Scientist: The binder covers a mostly helical patch on a Sel1 repeat family protein from Ectothiorhodospiraceae, where aromatic and aliphatic side chains lie among charged ones.

The target is: MAQAAYAIGRRYEMGDGVAMQMETAARFYRQAALRGLPEAQHALGFLHATGQGVPRSNELAVSWLQQAAENGHAEAQHNLGVMYAEGRGVEVDYQTAVKWFYQAAINGCGPAREWLESRSDEAITVG

The starting 64-residue minibinder is: MKKLTKEEVKALLDKAMELAAEYRANRAKAEDPNDEEAKRKVRSLAGQMEYIYPILIPALGKPL

Predicted starting complex, target first:
């Protein structure tokens, strides 16, 4: 079951009842992510972005975050927005970043709302 | 395009976030299949947010 694999991955990531093993956590997250669980797709994307338990790859991070974001995961939508705003694993694209931050904010993500508000402070006035 | 001032963009974003909060609250009520009023309100709120969305994309998405 995808939720069971995700829960086991969380235990290895946190060292809860087992020794912390990030490679093992990533492996369980991958099982759940392949079955479409957005929380696992988000977790695995994060591990690829940081190189924890897997080789660091911004491209793989974007790929997994994209799937989680398309499945409505608000934090993944926010994180994907960051990837586009900063050009991590993709070319910088502020309009795509705004699209994902807006979606995350609609889903209740406070940091995404804060990012949009920060951009409005620097919005175009006179060209 | 020079349609909006900074203050107007902020006001429009504030309005969008207010609509989003109402949308989330009414989405929960619309889970009741018999609450047609909540379902209609969800569609109306979604429409208003979709109207605002294309205005905000270019205003907030320009390079600094």
């Amino acid at each position: 079951m995808a939720q069971a694999a995700y829960a086991i991955g969380r235990r290895y990531e946190m060292g809860d009842g087992v020794a912390m093993q990030m490679e093992t956590a990533a492996r369980f997250y991958r099982q759940a992510a392949l079955r479409g669980l957005p929380e696992a797709q988000h977790a695995l994307g994060f591990l690829h972005a940081t190189g924890q338990g897997v080789p660091r790859s911004n491209e793989l991070a974007v790929s997994w975050l994209q799937q989680a974001a398309e499945n409505g995961h608000a934090e993944a939508q926010h994180n994907l927005g960051v990837m586009y705003a900063e050009g991590r694993g993709v070319e910088v694209d502020y309009q795509t970043a705004v699209k994902w931050f807006y979606q995350a904010a609609i889903n209740g993500c406070g940091p995404a709302r804060e990012w949009l508000e920060s951009r409005s402070d620097e919005a175009i006035t006179v060209g | 395009m020079k349609k909006l001032t900074k203050e107007e963009v902020k006001a429009l974003l504030d309005k969008a976030m207010e609509l989003a909060a109402e949308y989330r609250a009414n989405r929960a009520k619309a889970e009741d299949p018999n609450d047609e009023e909540a379902k209609r309100k969800v569609r109306s709120l979604a429409g208003q947010m979709e109207y605002i969305y294309p205005i905000l994309i270019p205003a907030l998405g320009k390079p600094l």

How do they meet?

Colleague: The binder's two helices lie across the target's Tyr102 and Ile106, and its ends approach the target's Arg119 and Asp121. Every structure and outcome here is computed, not measured. Each variant mutates the best binder so far, which we call the template.

Scientist: Is the L13N, L60F variant predicted to outperform the template?

Colleague: No, it underperforms, with no reliable binding arrangement. Leu13 in the binder's first helix rests on the target's Leu116 and Glu117, and Leu60 in its second meets the target's Val98, Arg119 and Ser120. Polar asparagine and bulky phenylalanine could each spoil that fit.

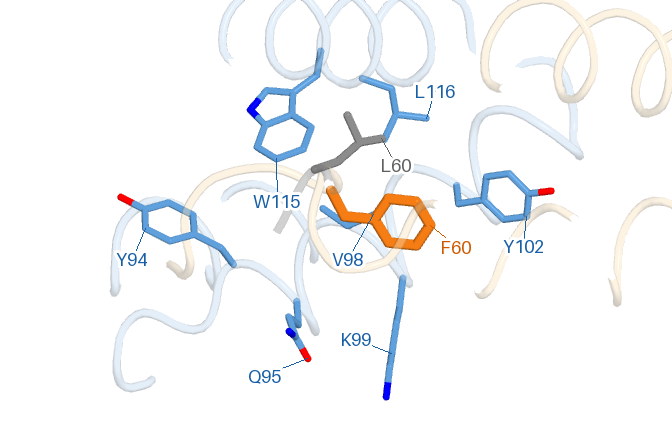
L60F is overlaid on the earlier pose near the target's Val98 and Leu116, with the old side chain gray, the new one orange and target residues blue. In every panel, a dashed line is a polar contact in that particular model; the discussion ignores those that don't recur across predictions.

Scientist: Do M49N, P58Q and L64K make the binder less effective in the prediction?

Colleague: No, far more effective, and this becomes the template. The binder shifts, bringing its Leu13 onto the target's Tyr102. In the second helix, Asn49 hydrogen-bonds to that tyrosine, as Met49's backbone did. Terminal Lys64 gives up leucine's packing against the target's Arg119 and Glu122. Gln58 makes no lasting contact, but removing proline may steady the second helix. The credit cannot be divided.

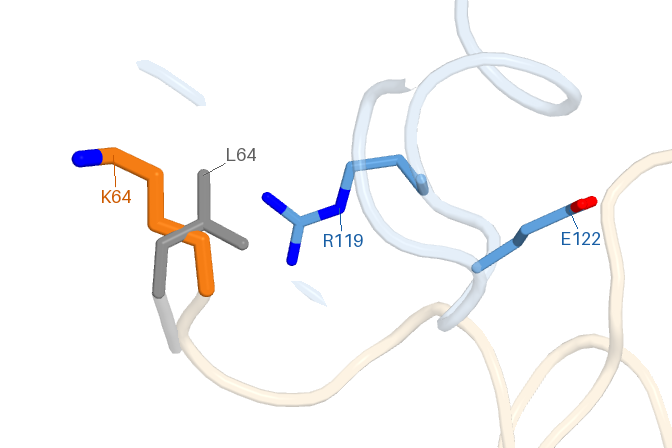
L64K is shown with the target's Arg119 and Glu122.

Scientist: How does predicted affinity change with V9L and L13F?

Colleague: It falls sharply, and the binder's placement becomes uncertain. In its first helix, Val9 lies against the target's Glu117 and Ser120, while Leu13 nestles among the target's Tyr102, Arg113 and Leu116. Both replacements are larger, which suggests crowding.

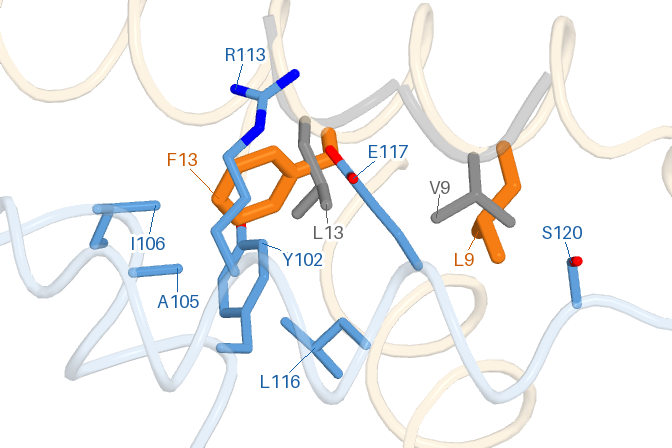
V9L and L13F are overlaid on the earlier pose near the target's Tyr102, Leu116 and Glu117.

Scientist: Is L13F with R24E a predicted improvement or regression?

Colleague: A large regression, again without a dependable pose. Arg24, late in the binder's first helix, only grazes the target's Ile106 and Asn107. The recurring phenylalanine is the likelier culprit, though the charge reversal may contribute.

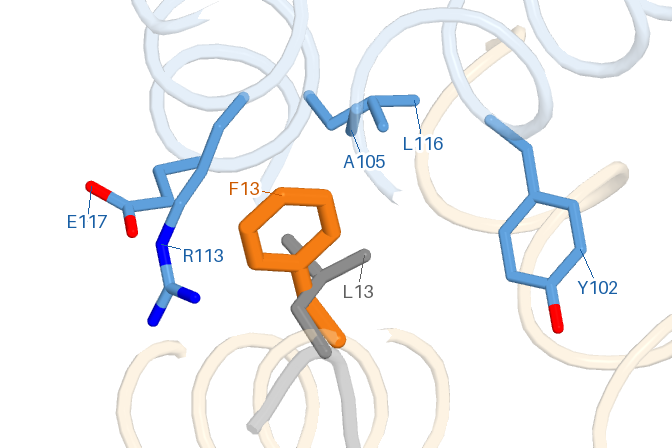
L13F is overlaid on the earlier pose near the target's Tyr102, Arg113 and Leu116.

Scientist: Is the K6Q, A16L, N49R variant predicted to bind more strongly?

Colleague: No, it appears comparable, so the template stays. In the binder's first helix, Gln6 loosens lysine's contact with the target's Glu117, and Leu16 meets the target's Tyr102 as alanine did. Arg49 loses the hydrogen bond to that ring, and the binder's Leu13 and Leu56 slip off it. The contacts don't explain why this costs nothing overall.

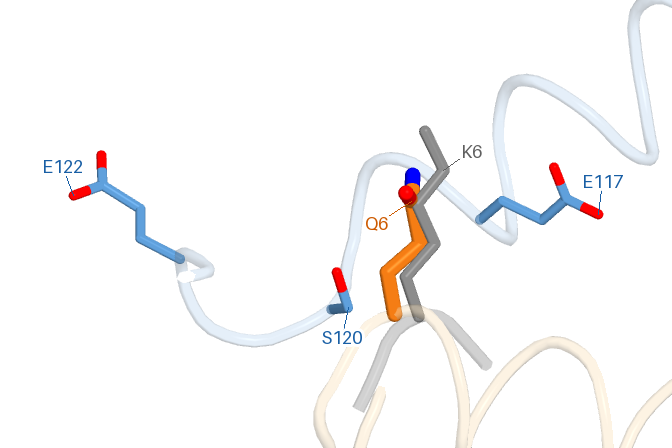
K6Q is shown with the target's Glu117 and Ser120.

Scientist: Should L4M, L13D and L56D together outperform the template?

Colleague: No, they are predicted to underperform badly, with no trustworthy pose. Leu4, in the binder's opening loop, bonds to the target's Asp121 through its backbone, which methionine could also do. The binder's Leu13 and second-helix Leu56 both cover the target's Tyr102, where burying aspartates is probably costly.

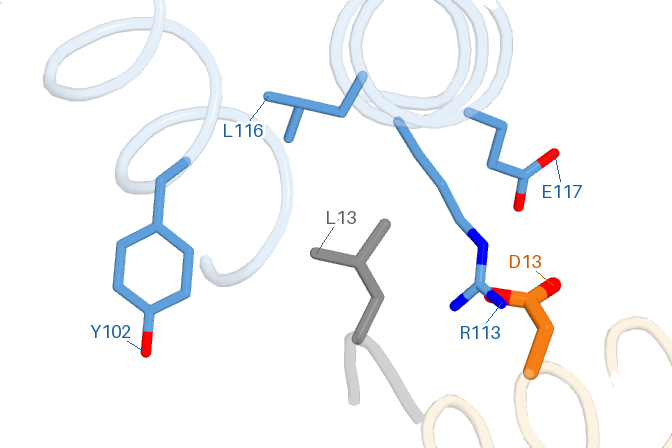
L13D is overlaid on the earlier pose near the target's Tyr102 and Leu116.

Scientist: Do R24V and P63D weaken modelled binding?

Colleague: Yes, it is weaker. The binder's Val24 loses arginine's light touch on the target's Ile106 and Asn107. In the binder's tail, Asp63 still meets the target's Tyr94, but a carboxylate may suit that ring less than proline does.

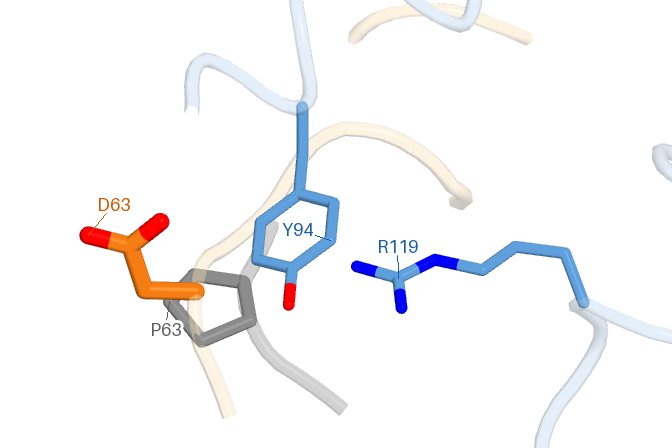
P63D is shown with the target's Tyr94 and Arg119.

Scientist: What happens to predicted affinity with K6H and A16Q?

Colleague: It drops steeply, leaving the pose in doubt. Histidine replaces the binder's positive Lys6 beside the target's Glu117, and glutamine brings a polar group to where the binder's Ala16 meets the target's Tyr102. Since leucine was tolerated at 16, polarity seems a likelier problem than size.

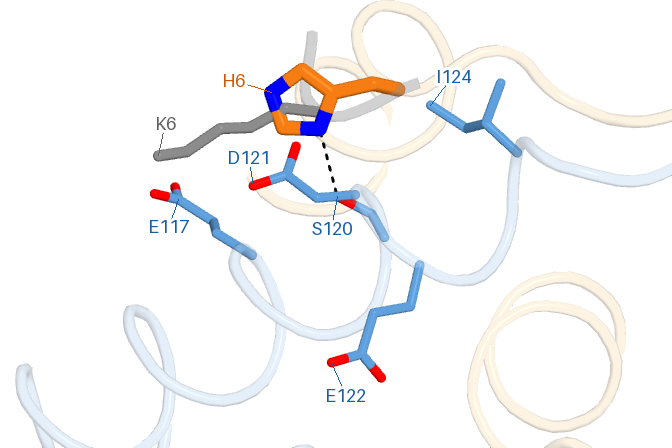
K6H is shown with the target's Glu117, Ser120 and Asp121.

Scientist: Are I57S and L60D a step forward or back?

Colleague: A long step back in predicted binding, with no settled arrangement. In the binder's second helix, Ile57 covers the target's Gln95, Val98 and Lys99, and Leu60 covers its Val98, Leu116 and Arg119. Small polar replacements presumably forfeit that hydrophobic packing.

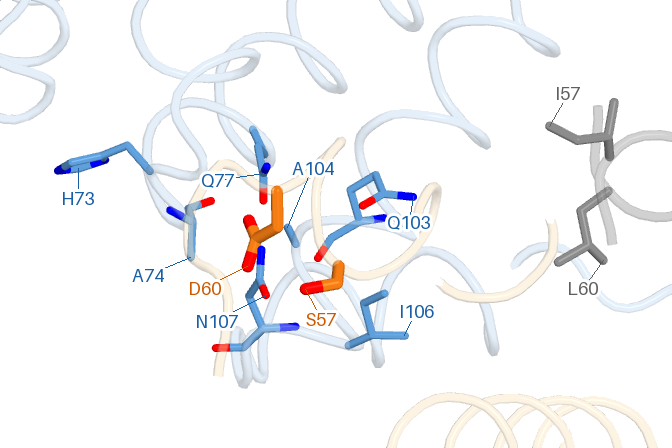
I57S and L60D are overlaid on the earlier pose, with target residues including Gln103, Ile106 and Asn107.

Scientist: Is the N49T, K62A variant expected to bind more tightly?

Colleague: No, it appears to bind more weakly. The binder's Thr49 lacks asparagine's hydrogen bond to the target's Tyr102. Ala62, in the tail, keeps the backbone bond to the target's Arg119 but loses lysine's salt bridge to Asp121. Either loss could matter.

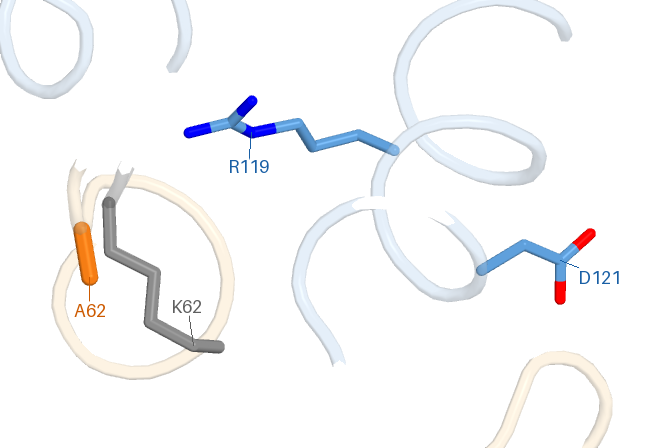
K62A is shown with the target's Arg119 and Asp121.

Scientist: Is the I57V, G61A variant predicted to beat the template?

Colleague: Yes, it does better, and both mutations carry forward. Just past the binder's second helix, Ala61 sets a methyl group against the target's Tyr94 and Gln95, which glycine only skimmed. The smaller Val57 retains only the target's Gln95, and the binder's Leu60 loses Val98 and its backbone bond to Arg119. The new packing plausibly outweighs those losses.

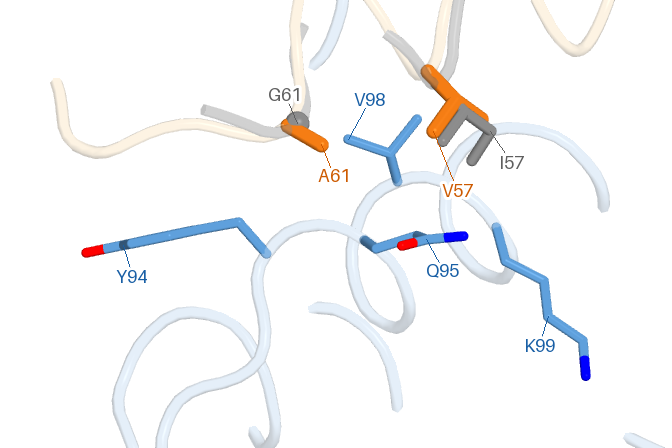
I57V and G61A are shown with the target's Tyr94, Gln95 and Val98.

Scientist: Do R24G, Y53H and A59V make the binder less effective?

Colleague: Yes, far less in the prediction, though the contacts hardly explain it. In the second helix, His53 meets the target's Lys99 and Tyr102 as tyrosine did, and Val59, like alanine, only brushes the target's Asp121. The binder's Gly24 loses a marginal contact. Glycine may loosen the first helix, and histidine offers less hydrophobic surface.

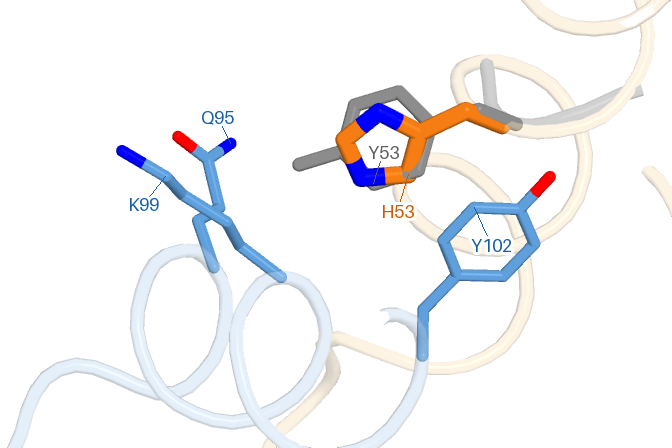
Y53H is shown with the target's Lys99 and Tyr102.

Scientist: How does predicted affinity respond to K2H and K64Y?

Colleague: It holds steady, and neither mutation is kept. The binder's His2 stays at the fringe of the target's Asp121. Tyr64 adds packing against the target's Ala85 and Tyr94 and a hydrogen bond to its Trp115. Perhaps fixing a flexible terminus costs what those contacts earn.

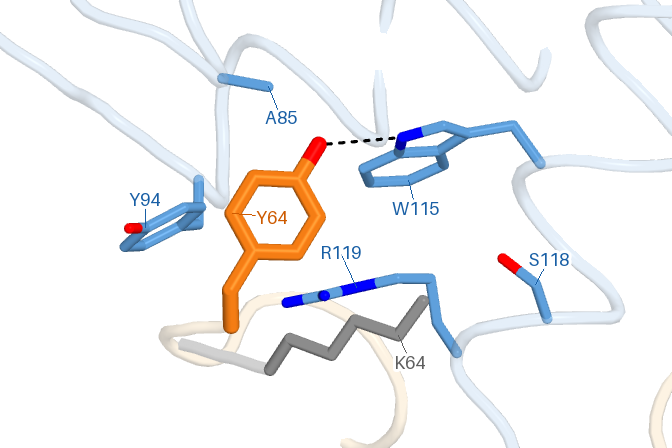
K64Y is shown with the target's Ala85, Tyr94, Trp115 and Arg119.

Scientist: Do D14E, M17G and K62E amount to an improvement or a regression?

Colleague: A severe predicted regression, with no clear pose. In the binder's first helix, Asp14 pairs with the target's Arg113, and Met17 rests on the target's Ile106. Glutamate keeps the charge at 14, but glycine removes the packing at 17. At 62, the salt bridge to the target's Asp121 would likely become repulsion.

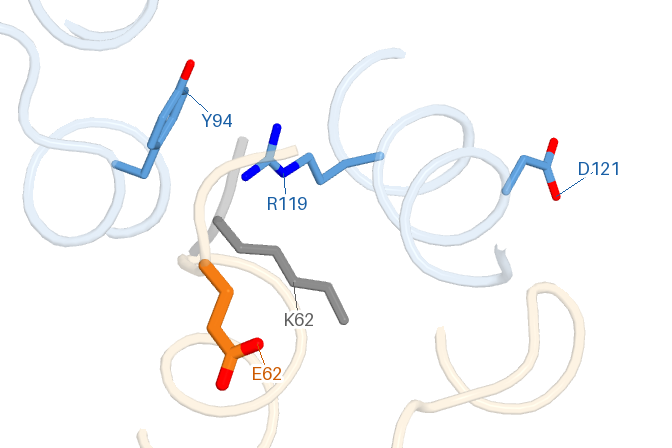
K62E is shown with the target's Arg119 and Asp121.

Scientist: Is the N49M, P54I variant predicted to bind more strongly?

Colleague: Yes, it appears much stronger and becomes the template. The restored Met49 bonds through its backbone to the target's Tyr102. Ile54, like the proline before it, makes no persistent target contact, yet the binder's Ile52 now reaches Tyr102 and its Val57 reaches the target's Val98. Removing another proline may seat the second helix better, though methionine could share the credit.

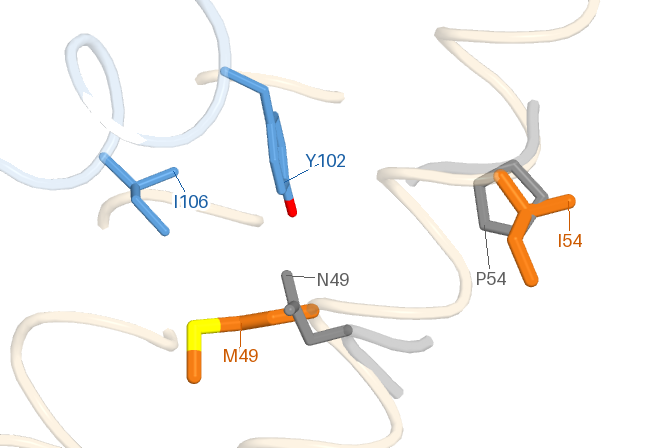
N49M and P54I are shown with the target's Tyr102 and Ile106.

Scientist: Would A16L with V57Y outperform the template?

Colleague: No, it is predicted to fall far short. The binder's Leu16 adds contact with the target's Ile106, and Tyr57 hydrogen-bonds to the target's Gln95 but leaves Val98. Meanwhile, the binder's Leu13 and Ile52 lose the target's Tyr102. The extra bulk may pry the helices away, and A16L's earlier tolerance points tentatively to the tyrosine.

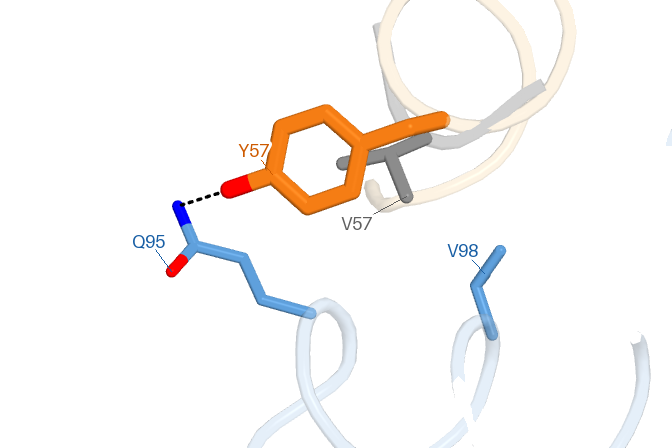
V57Y is shown with the target's Gln95 and Val98.

Scientist: Do K3R, K10D and K62Q reduce predicted binding?

Colleague: Yes, they do. In the binder's opening loop, Arg3 loses lysine's contact with the target's Asp121, and Leu4 loses a hydrogen bond there. First-helix Asp10 gains a salt bridge to the target's Arg113 but sits near its negative Glu117. The binder's Gln62 gains a backbone bond to the target's Arg119. Repulsion and a looser opening loop may outweigh the gains.

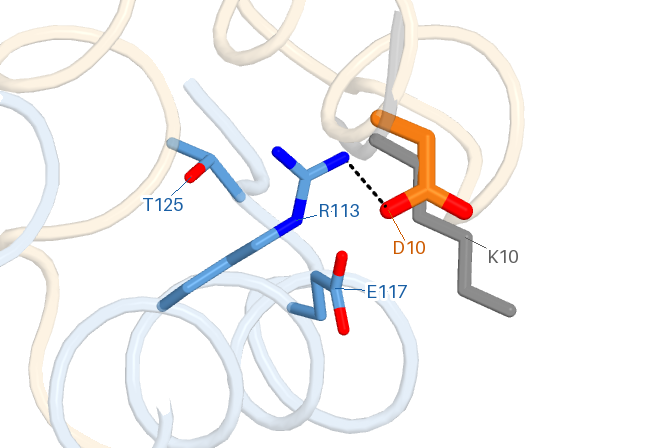
K10D is shown with the target's Arg113 and Glu117.

Scientist: What do M49T, Y53F and L60D do to predicted affinity?

Colleague: It falls a long way, and the binder shifts. Its Thr49 loses the bond to the target's Tyr102, while Phe53 spreads onto the target's Gln103 and Ile106. Asp60 trades leucine's packing on the target's Leu116 for a salt bridge to Arg119 and a hydrogen bond to Tyr102. The binder's opening loop also releases the target's Asp121. The new polar bonds apparently cannot repay these losses.

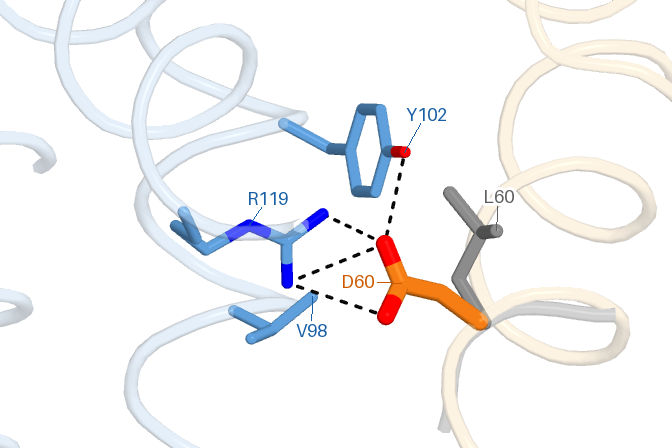
L60D is shown with the target's Val98, Tyr102 and Arg119, with the old binder overlaid on the new pose.

Scientist: Which design is best overall?

Colleague: The one carrying P54I, I57V, P58Q, G61A and L64K, with Met49 restored. Its modelled interface is confident, and its predicted binding is far better than the start's.

Its sequence is: MKKLTKEEVKALLDKAMELAAEYRANRAKAEDPNDEEAKRKVRSLAGQMEYIYIILVQALAKPK

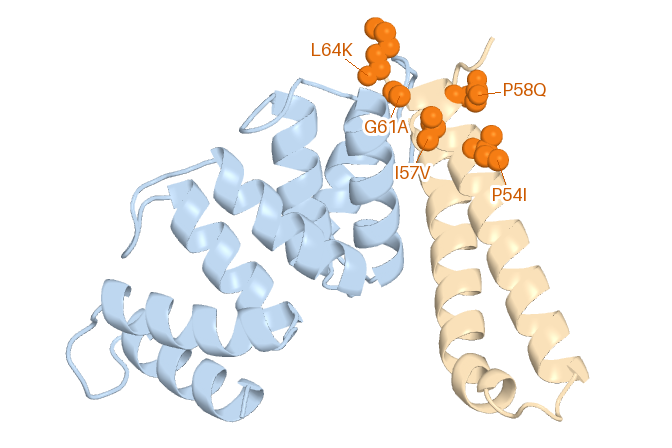
The final complex shows the target in pale blue, the binder in pale orange and side chains that differ from the start as orange spheres.

Scientist: What does this target want from a binder?

Colleague: Mutations came in groups, so single positions remain inferences. The predictions favor hydrophobic cover around the target's Tyr102 from the binder's Leu13, Ala16, Ile52, Tyr53 and Leu56, with Met17 on the target's Ile106 and Leu60 on its Leu116. They favor compact side chains at binder positions 9, 57 and 61, and a second helix without prolines at 54 and 58.

Around the rim, they favor the binder's Asp14 facing the target's Arg113, Lys10 beside its Glu117, and an opening loop bonded to its Asp121. They disfavor aromatic bulk at binder positions 13, 57 and 60, polar or charged replacements for the interface leucines, and glycine in the first helix, and they give little reason to trade hydrophobic packing for an extra polar bond.